Designing a minibinder against FlaF

A valine sits in the middle of a helical face of the flagellar biosynthesis regulator FlaF from Fodinicurvata, with polar side chains on one side of it and a hydrophobic patch on the other. This face is the target of a 67-residue minibinder. All structures and outcomes here come from computational prediction, and none is measured.

The target sequence is MMMQNQSAVAAYAMAGEAVRTDRSRERDAVARVTRMLKEARESGDRVETAKAVATQYRLWSMFFTDLSVPGNSLPEQLRKQLTTISAVVLQNADYKPGEEVDFEFHINVNEAIMEGLQGG

The starting binder is DEYIIKSPKTSRLLAKNPPNISTEDLKFLLAIEGVKPPEGKDPELVAYKDPKTGKEMAKVRFVPKKN

Predicted starting complex, target first:
């Protein structure tokens, strides 16, 4: 039982080098969603807004799932912080029909994450 | 010296899970809302009951840095 967790951790550590190139892809994905959000805010179009928010939800659902996989190569403290932030973003992206969208929240969090993914 | 979290969705979520929120996480969440802790103070999560709805909510109290 515990041996399976150790094996998964080792497999993830071996994959960590490939994940470095995936951070650029993750940043690009965040940038695309952020652009969708900004364009929807500017246009005021309800269909564009719904599309942008659904895409934000899917993006952060993927982040939350990836952070939960055993053997994640990220430093433990960073992983815990991103897990907490993902939960907050997902809660804020779960809009009911007719609710007003908080564009500034989502744009601000995405931009902060893009800065961290850039590696400085 | 406190801050009421702007997003009701965030406030209710944090009220459910306050023990797992670090000071650095709170600073990040406050920065998203455009809020900076006062000089020499750190944010602390505080639960309260919303008098309008009776639901447990969260707010931020700013406390002097100890360490």
């Amino acid at each position: 039982m515990m041996m399976q967790n150790q094996s998964a951790v080792a497999a993830y550590a071996m994959a960590g080098e490939a994940v470095r190139t995936d951070r650029s892809r993750e940043r690009d994905a965040v940038a695309r969603v952020t652009r969708m959000l900004k364009e929807a805010r500017e246009s005021g179009d309800r269909v564009e807004t719904a599309k942008a928010v659904a895409t934000q939800y899917r993006l952060w659902s993927m982040f939350f799932t990836d952070l939960s996989v055993p053997g994640n190569s990220l430093p433990e403290q960073l992983r815990k912080q991103l897990t907490t932030i993902s939960a907050v973003v997902l809660q804020n992206a779960d809009y009911k029909p007719g609710e007003e969208v908080d564009f500034e929240f989502h744009i601000n969090v995405n931009e902060a994450i893009m800065e961290g993914l850039q590696g400085g | 010296d406190e801050y009421i979290i702007k997003s009701p969705k965030t406030s209710r979520l944090l009220a459910k899970n306050p023990p797992n929120i670090s000071t650095e996480d709170l600073k990040f969440l406050l920065a998203i809302e455009g809020v900076k802790p006062p000089e020499g103070k750190d944010p602390e999560l505080v639960a309260y009951k919303d008098p309008k709805t009776g639901k447990e909510m969260a707010k931020v109290r700013f406390v002097p840095k100890k360490n």

That valine, the target's Val88, meets Thr10 and Leu13 from the binder's first helix and Leu29 from its second. On the polar side, the binder's Ser7 and Thr10 hydrogen-bond to target Asn92, while on the hydrophobic side its Phe28 and Ile32 reach target Val109. In what follows, residues numbered above 67 belong to FlaF, and lower numbers belong to the binder unless marked otherwise.

Round one combines Lys9Phe and Ile32Trp. Lys9 lies against Gln91, Asn92 and Tyr95, hydrogen-bonds to the Asp94 backbone and forms a salt bridge with Glu99. Ile32 rests on Phe105 and Val109, its backbone bonding to Asn108. The predicted interaction loses much of its strength against the parent sequence. No reliable binding mode emerges, perhaps because phenylalanine cannot supply lysine's polar contacts or tryptophan is too bulky.

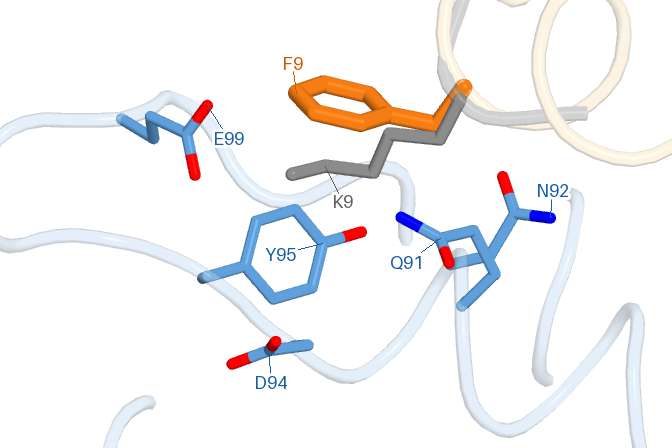
Lys9Phe is overlaid on the parent pose, with the old side chain gray, the new one orange, and target Gln91, Asn92, Asp94, Tyr95 and Glu99 blue. Only one of the repeated predictions is pictured each time, with dashes for its possible hydrogen bonds; some don't hold up in repeat predictions, and the text doesn't count them.

Round two changes the same positions, facing Glu99 and Phe105, with Lys9Tyr and Ile32Leu. Bearing these replacements, the binder is predicted to bind far less strongly, and its placement is uncertain. Tyrosine offers a hydroxyl but no positive charge, and leucine branches differently from isoleucine, so either could matter.

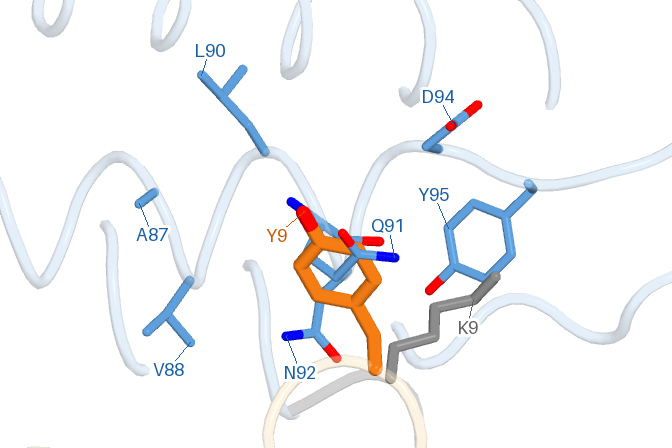
Lys9Tyr is overlaid on the parent pose near target Gln91, Asn92, Asp94 and Tyr95.

Round three brings Leu13Ala and Leu29Met. Leu13 covers Ala87, Val88 and Gln91, and Leu29 covers Ile85 and Val88. Modelled engagement of the target wanes sharply. The complex is poorly defined, possibly because the packing around Val88 changes from two sides at once.

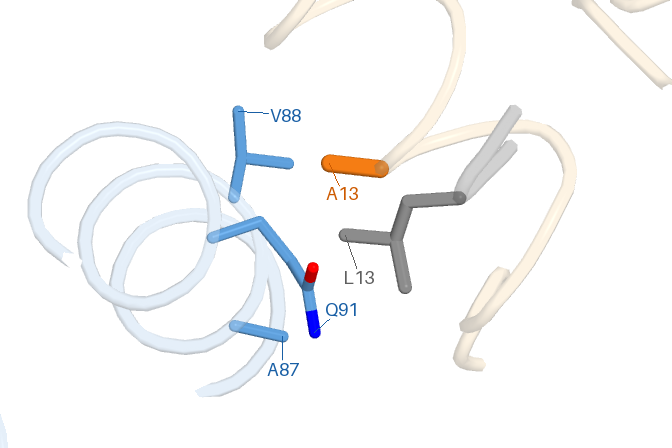
Leu13Ala is shown with target Ala87, Val88 and Gln91.

Round four pairs Lys9Pro with Leu13Met, replacing two neighbours of Gln91. This is predicted to be a far poorer binder than the parent sequence, and it finds no convincing orientation. Proline removes the charge and may disturb the first helix, though methionine's share is unknown.

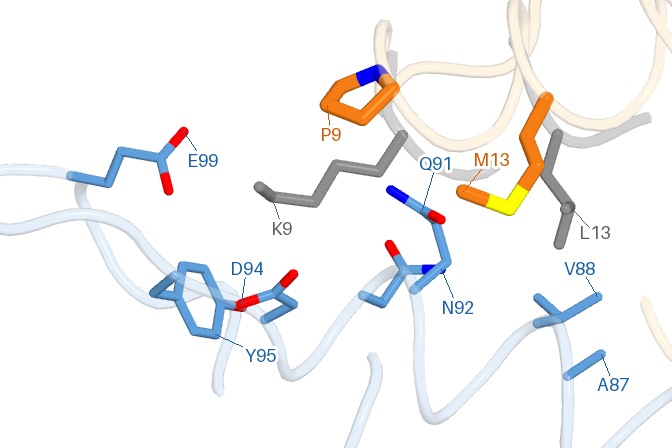
Lys9Pro and Leu13Met are overlaid on the parent pose near target Val88, Gln91, Tyr95 and Glu99.

Round five makes Leu29Phe and Ile32Leu, where the old side chains meet Ile85 and Val88, and Phe105 and Val109, respectively. Computed affinity decreases steeply. There are no dependable contacts to inspect, but a ring at 29 or altered branching at 32 might keep the second helix from seating.

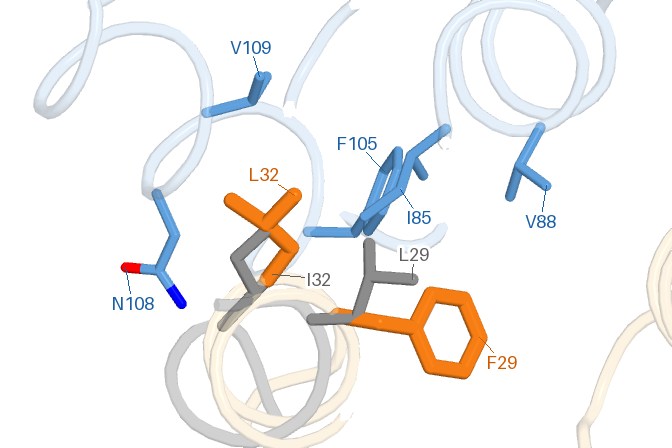
Leu29Phe and Ile32Leu appear with target Ile85, Val88, Phe105, Asn108 and Val109.

Round six joins Leu13Ala, over Ala87, Val88 and Gln91, to Glu24Ile, where glutamate only grazes Gln81. Predicted binding improves, and both replacements enter the parent sequence. Ala13 keeps Val88 and Gln91, while Ile24 brushes Gln77 and Gln81. Ile32 gains packing against Asn108, and Asp25 loses its hydrogen bond to Gln81. Since alanine is tolerated here, suspicion for round three falls on Leu29Met, unless Ile24 is compensating.

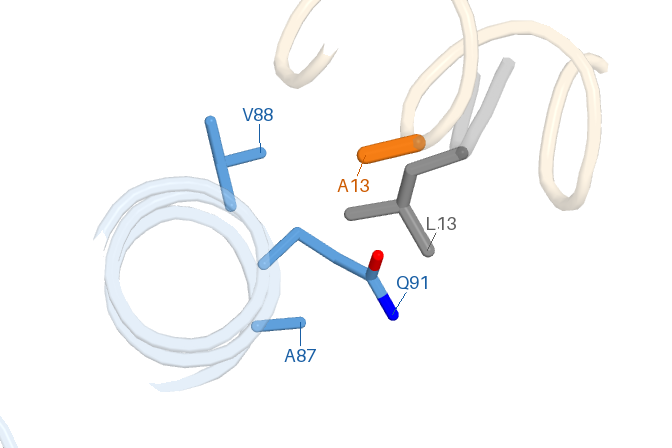
Leu13Ala is drawn beside target Ala87, Val88 and Gln91.

Round seven tries Lys9Ser and Ile32Leu, replacing the partner of Glu99 and the residue on Phe105, Asn108 and Val109. The modelled interaction loses a great deal of strength, leaving no trustworthy arrangement. Serine is uncharged and probably too short to reach Glu99. Ile32Leu is again suspect, but has never been tested alone.

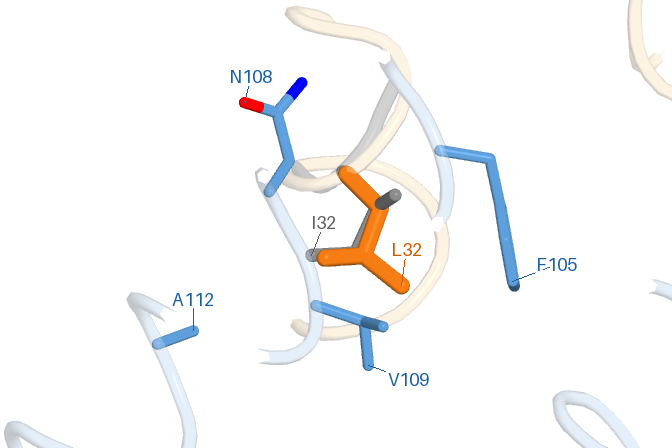
Ile32Leu is overlaid on the parent pose near target Phe105, Asn108, Val109 and Ala112.

Round eight introduces Ala13Gly and Phe28Trp. Ala13 touches Val88 and Gln91, and Phe28 nestles among Ile85, Val109, Ala112 and Ile113. With these replacements the binder is expected to bind much less strongly, and it cannot be placed with confidence. Glycine may loosen the helix, and the indole may not fit the patch.

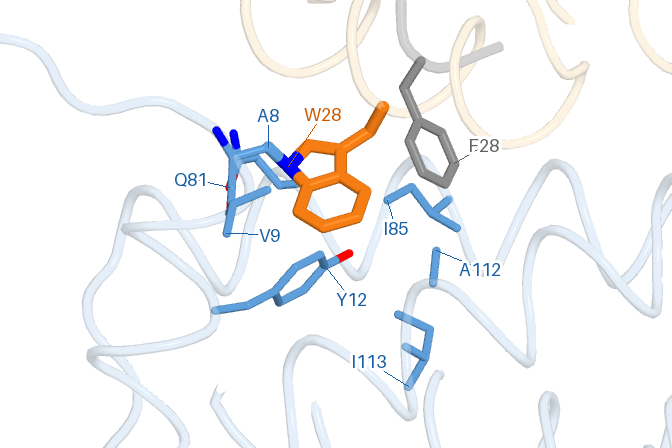
Phe28Trp is shown among target residues Tyr12, Gln81, Ile85, Ala112 and Ile113.

Round nine makes Ser7Leu and Leu14Gln. The loop residue Ser7 hydrogen-bonds to Asn92, while Leu14 just skims Val88. Predicted engagement wanes severely, with no clear docking geometry. Losing the serine hydroxyl is a plausible cause, as is putting a polar amide beside the valine.

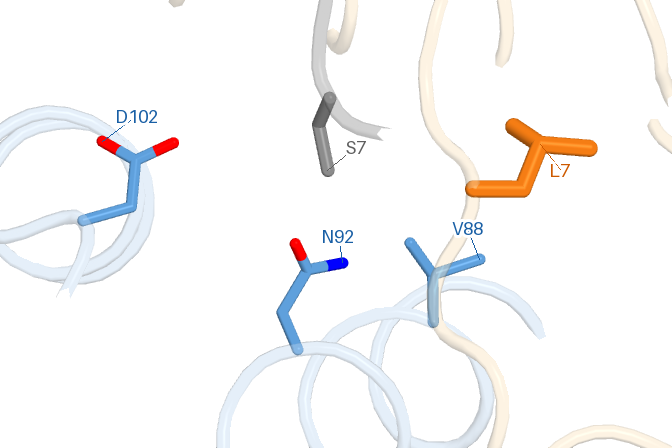
Ser7Leu is overlaid on the parent pose near target Val88, Asn92 and Asp102.

Round ten combines Ala13Glu, facing Val88 and Gln91, with Ile21Val, at a loop residue that scarcely reaches Thr84. The prediction is a far better binder, and both replacements are carried forward. Glu13 spans Ala87, Val88 and Gln91 and hydrogen-bonds to Gln91, and Leu14 settles onto Val88. Val21 makes no lasting contact. Glutamate's methylenes may supply packing while its tip suits the polar edge, though an indirect contribution from Val21 remains possible.

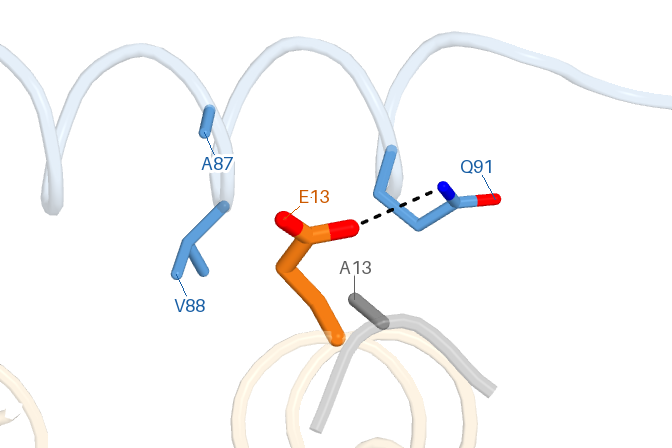
Ala13Glu appears with target Ala87, Val88 and Gln91.

Round eleven tests Asp25Ala and Phe28Trp. In this parent, Asp25 lies on Gln81 and Thr84 and hydrogen-bonds to target Tyr12, while Phe28 touches target Val9 as well as its usual patch. Predicted affinity decreases greatly. Ala25 lets go of the target, and Trp28 keeps only Ile85, Ala112 and Ile113. Val21 picks up Thr84, but Leu29 leaves Ile85 and Glu13 loses its hydrogen bond, suggesting a poorer fit across both helices.

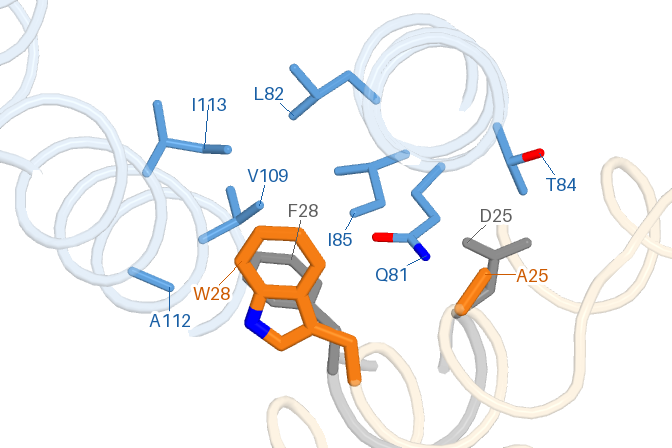
Asp25Ala and Phe28Trp are drawn with target Gln81, Thr84, Ile85, Val109 and Ala112.

Round twelve makes Leu14Tyr, over Val88, and Ile24Met, where isoleucine now rests on the target's Tyr12 and Gln81. Computed binding deteriorates badly. Tyr14 retains Val88, but Met24 gives up Gln81, Glu13 loses its hydrogen bond, and Leu29 comes off both Ile85 and Val88. The larger tyrosine may be crowding Leu29 away.

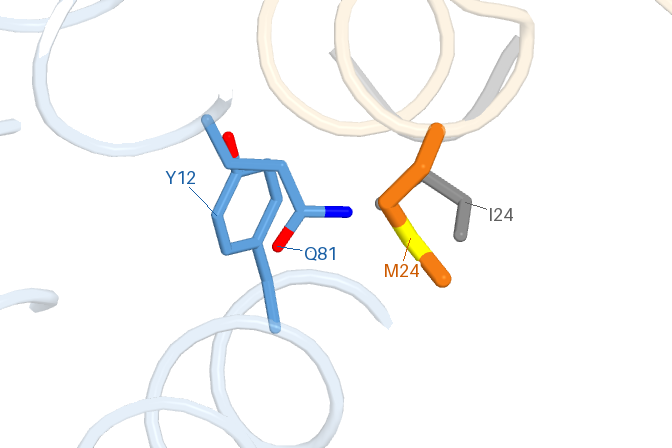
Ile24Met is shown with the target's Tyr12 and Gln81.

Round thirteen pairs Pro19Glu, in a loop position with no regular target contact, with Ile24Glu, beside the target's Tyr12 and Gln81. The predicted interaction gains strength, and both replacements join the parent sequence. Glu19 also stays off the target, while the restored Glu24 trades side-chain packing for a backbone hydrogen bond to Gln81. These contacts do not readily explain the gain, particularly as the reverse change at 24 accompanies a gain in round six.

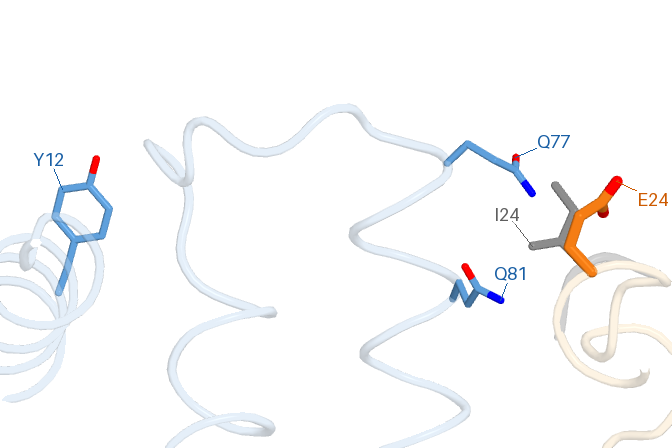
Ile24Glu appears with the target's Tyr12, Gln77 and Gln81.

Round fourteen introduces Glu13Leu, over Ala87, Val88 and Gln91, and Phe28Ala, among Ile85, Val109, Ala112 and Ile113. The binder is predicted to bind far less strongly. Leu13 keeps the same neighbours, but Ala28 only grazes Gln81 and Ile85. The binder shifts, taking Lys9 off Asn92 and Tyr95 and Leu14 off Val88, and bringing Glu33 near the like-charged Asp102. Loss of the aromatic anchor seems the likelier cause, although it is not isolated.

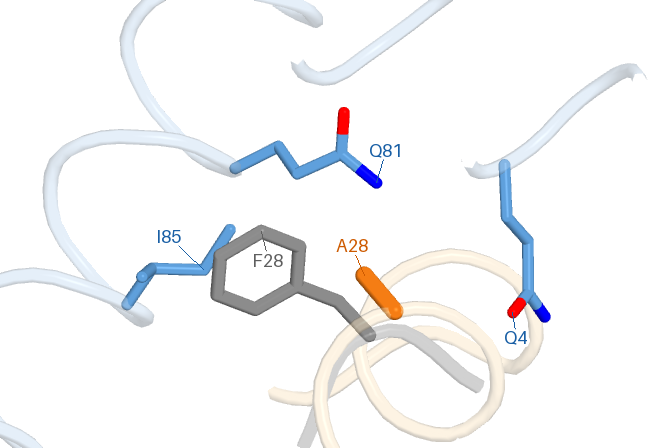
Phe28Ala is shown near the target's Gln4, Gln81 and Ile85, with the parent overlaid on the new pose.

Round fifteen makes Asn20Thr, at a loop residue brushing Thr84, and Glu24Asn, where the backbone bonds to Gln81. Modelled engagement persists essentially unchanged, and the parent sequence is kept. Both contacts survive, presumably because neither depends much on the side chain.

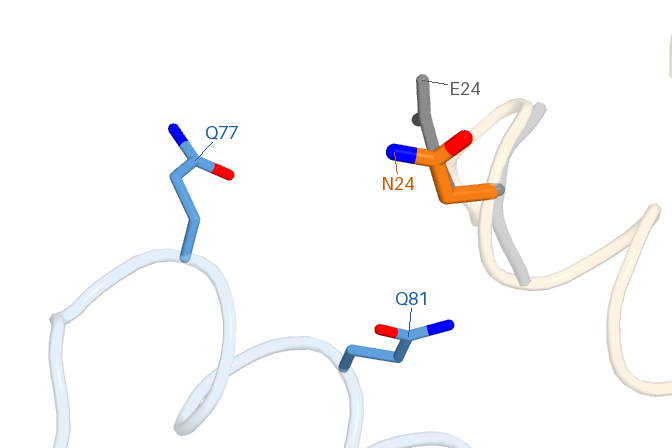
Glu24Asn is drawn beside target Gln77 and Gln81.

Round sixteen combines Asp25Pro, on Gln81 and Thr84, with Phe28Leu, in the patch around Ile85 and Val109. This is predicted to be a poorer binder than the parent sequence. Pro25 keeps both neighbours, but Leu28 reaches only Ile85. Leu29 leaves Ile85, and Glu24 and Ile32 lose their backbone hydrogen bonds to the target. Leucine probably underfills the patch, and proline may distort the helix.

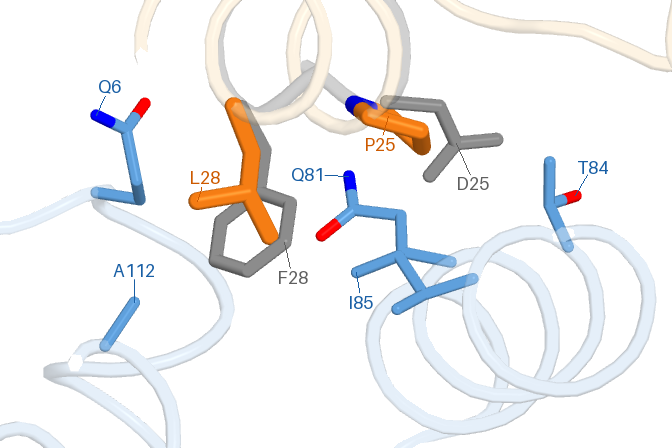
Asp25Pro and Phe28Leu appear near target Gln81, Thr84, Ile85 and Ala112, with the parent overlaid on the new pose.

The best design overall comes from round thirteen and differs from the start by Leu13Glu, Pro19Glu and Ile21Val. It has a confidently modelled interface and is predicted to bind far better than the starting binder.

Its sequence is DEYIIKSPKTSRELAKNPENVSTEDLKFLLAIEGVKPPEGKDPELVAYKDPKTGKEMAKVRFVPKKN

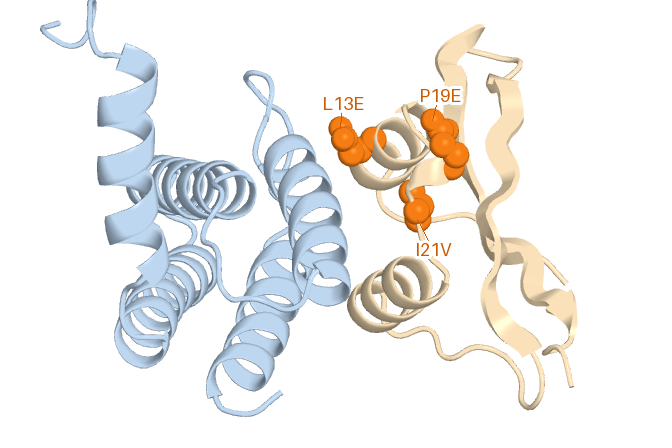
The final complex shows FlaF in pale blue and the binder in pale orange, with Glu13, Glu19 and Val21 as orange spheres.

The predictions favor a binder that surrounds the target's Val88 with Thr10, Glu13, Leu14 and Leu29. On the polar side they favor small hydroxyl residues at 7 and 10 for Asn92, and a long, positive lysine at 9 for Asp94 and Glu99. Position 13 accepts alanine, but the best design has glutamate packed along Ala87, Val88 and Gln91, even without its earlier hydrogen bond. On the hydrophobic side they favor phenylalanine at 28, leucine at 29 and isoleucine at 32, with Asp25 against Gln81 and Thr84. Positions 19 to 21 and 24 look more forgiving.

Because the replacements all come in pairs, individual blame is tentative. Still, the predictions argue against removing Lys9 or Ser7, putting glycine or proline into the contact helices, placing tyrosine or glutamine at 14, and changing the size or shape of the side chains at 28, 29 and 32.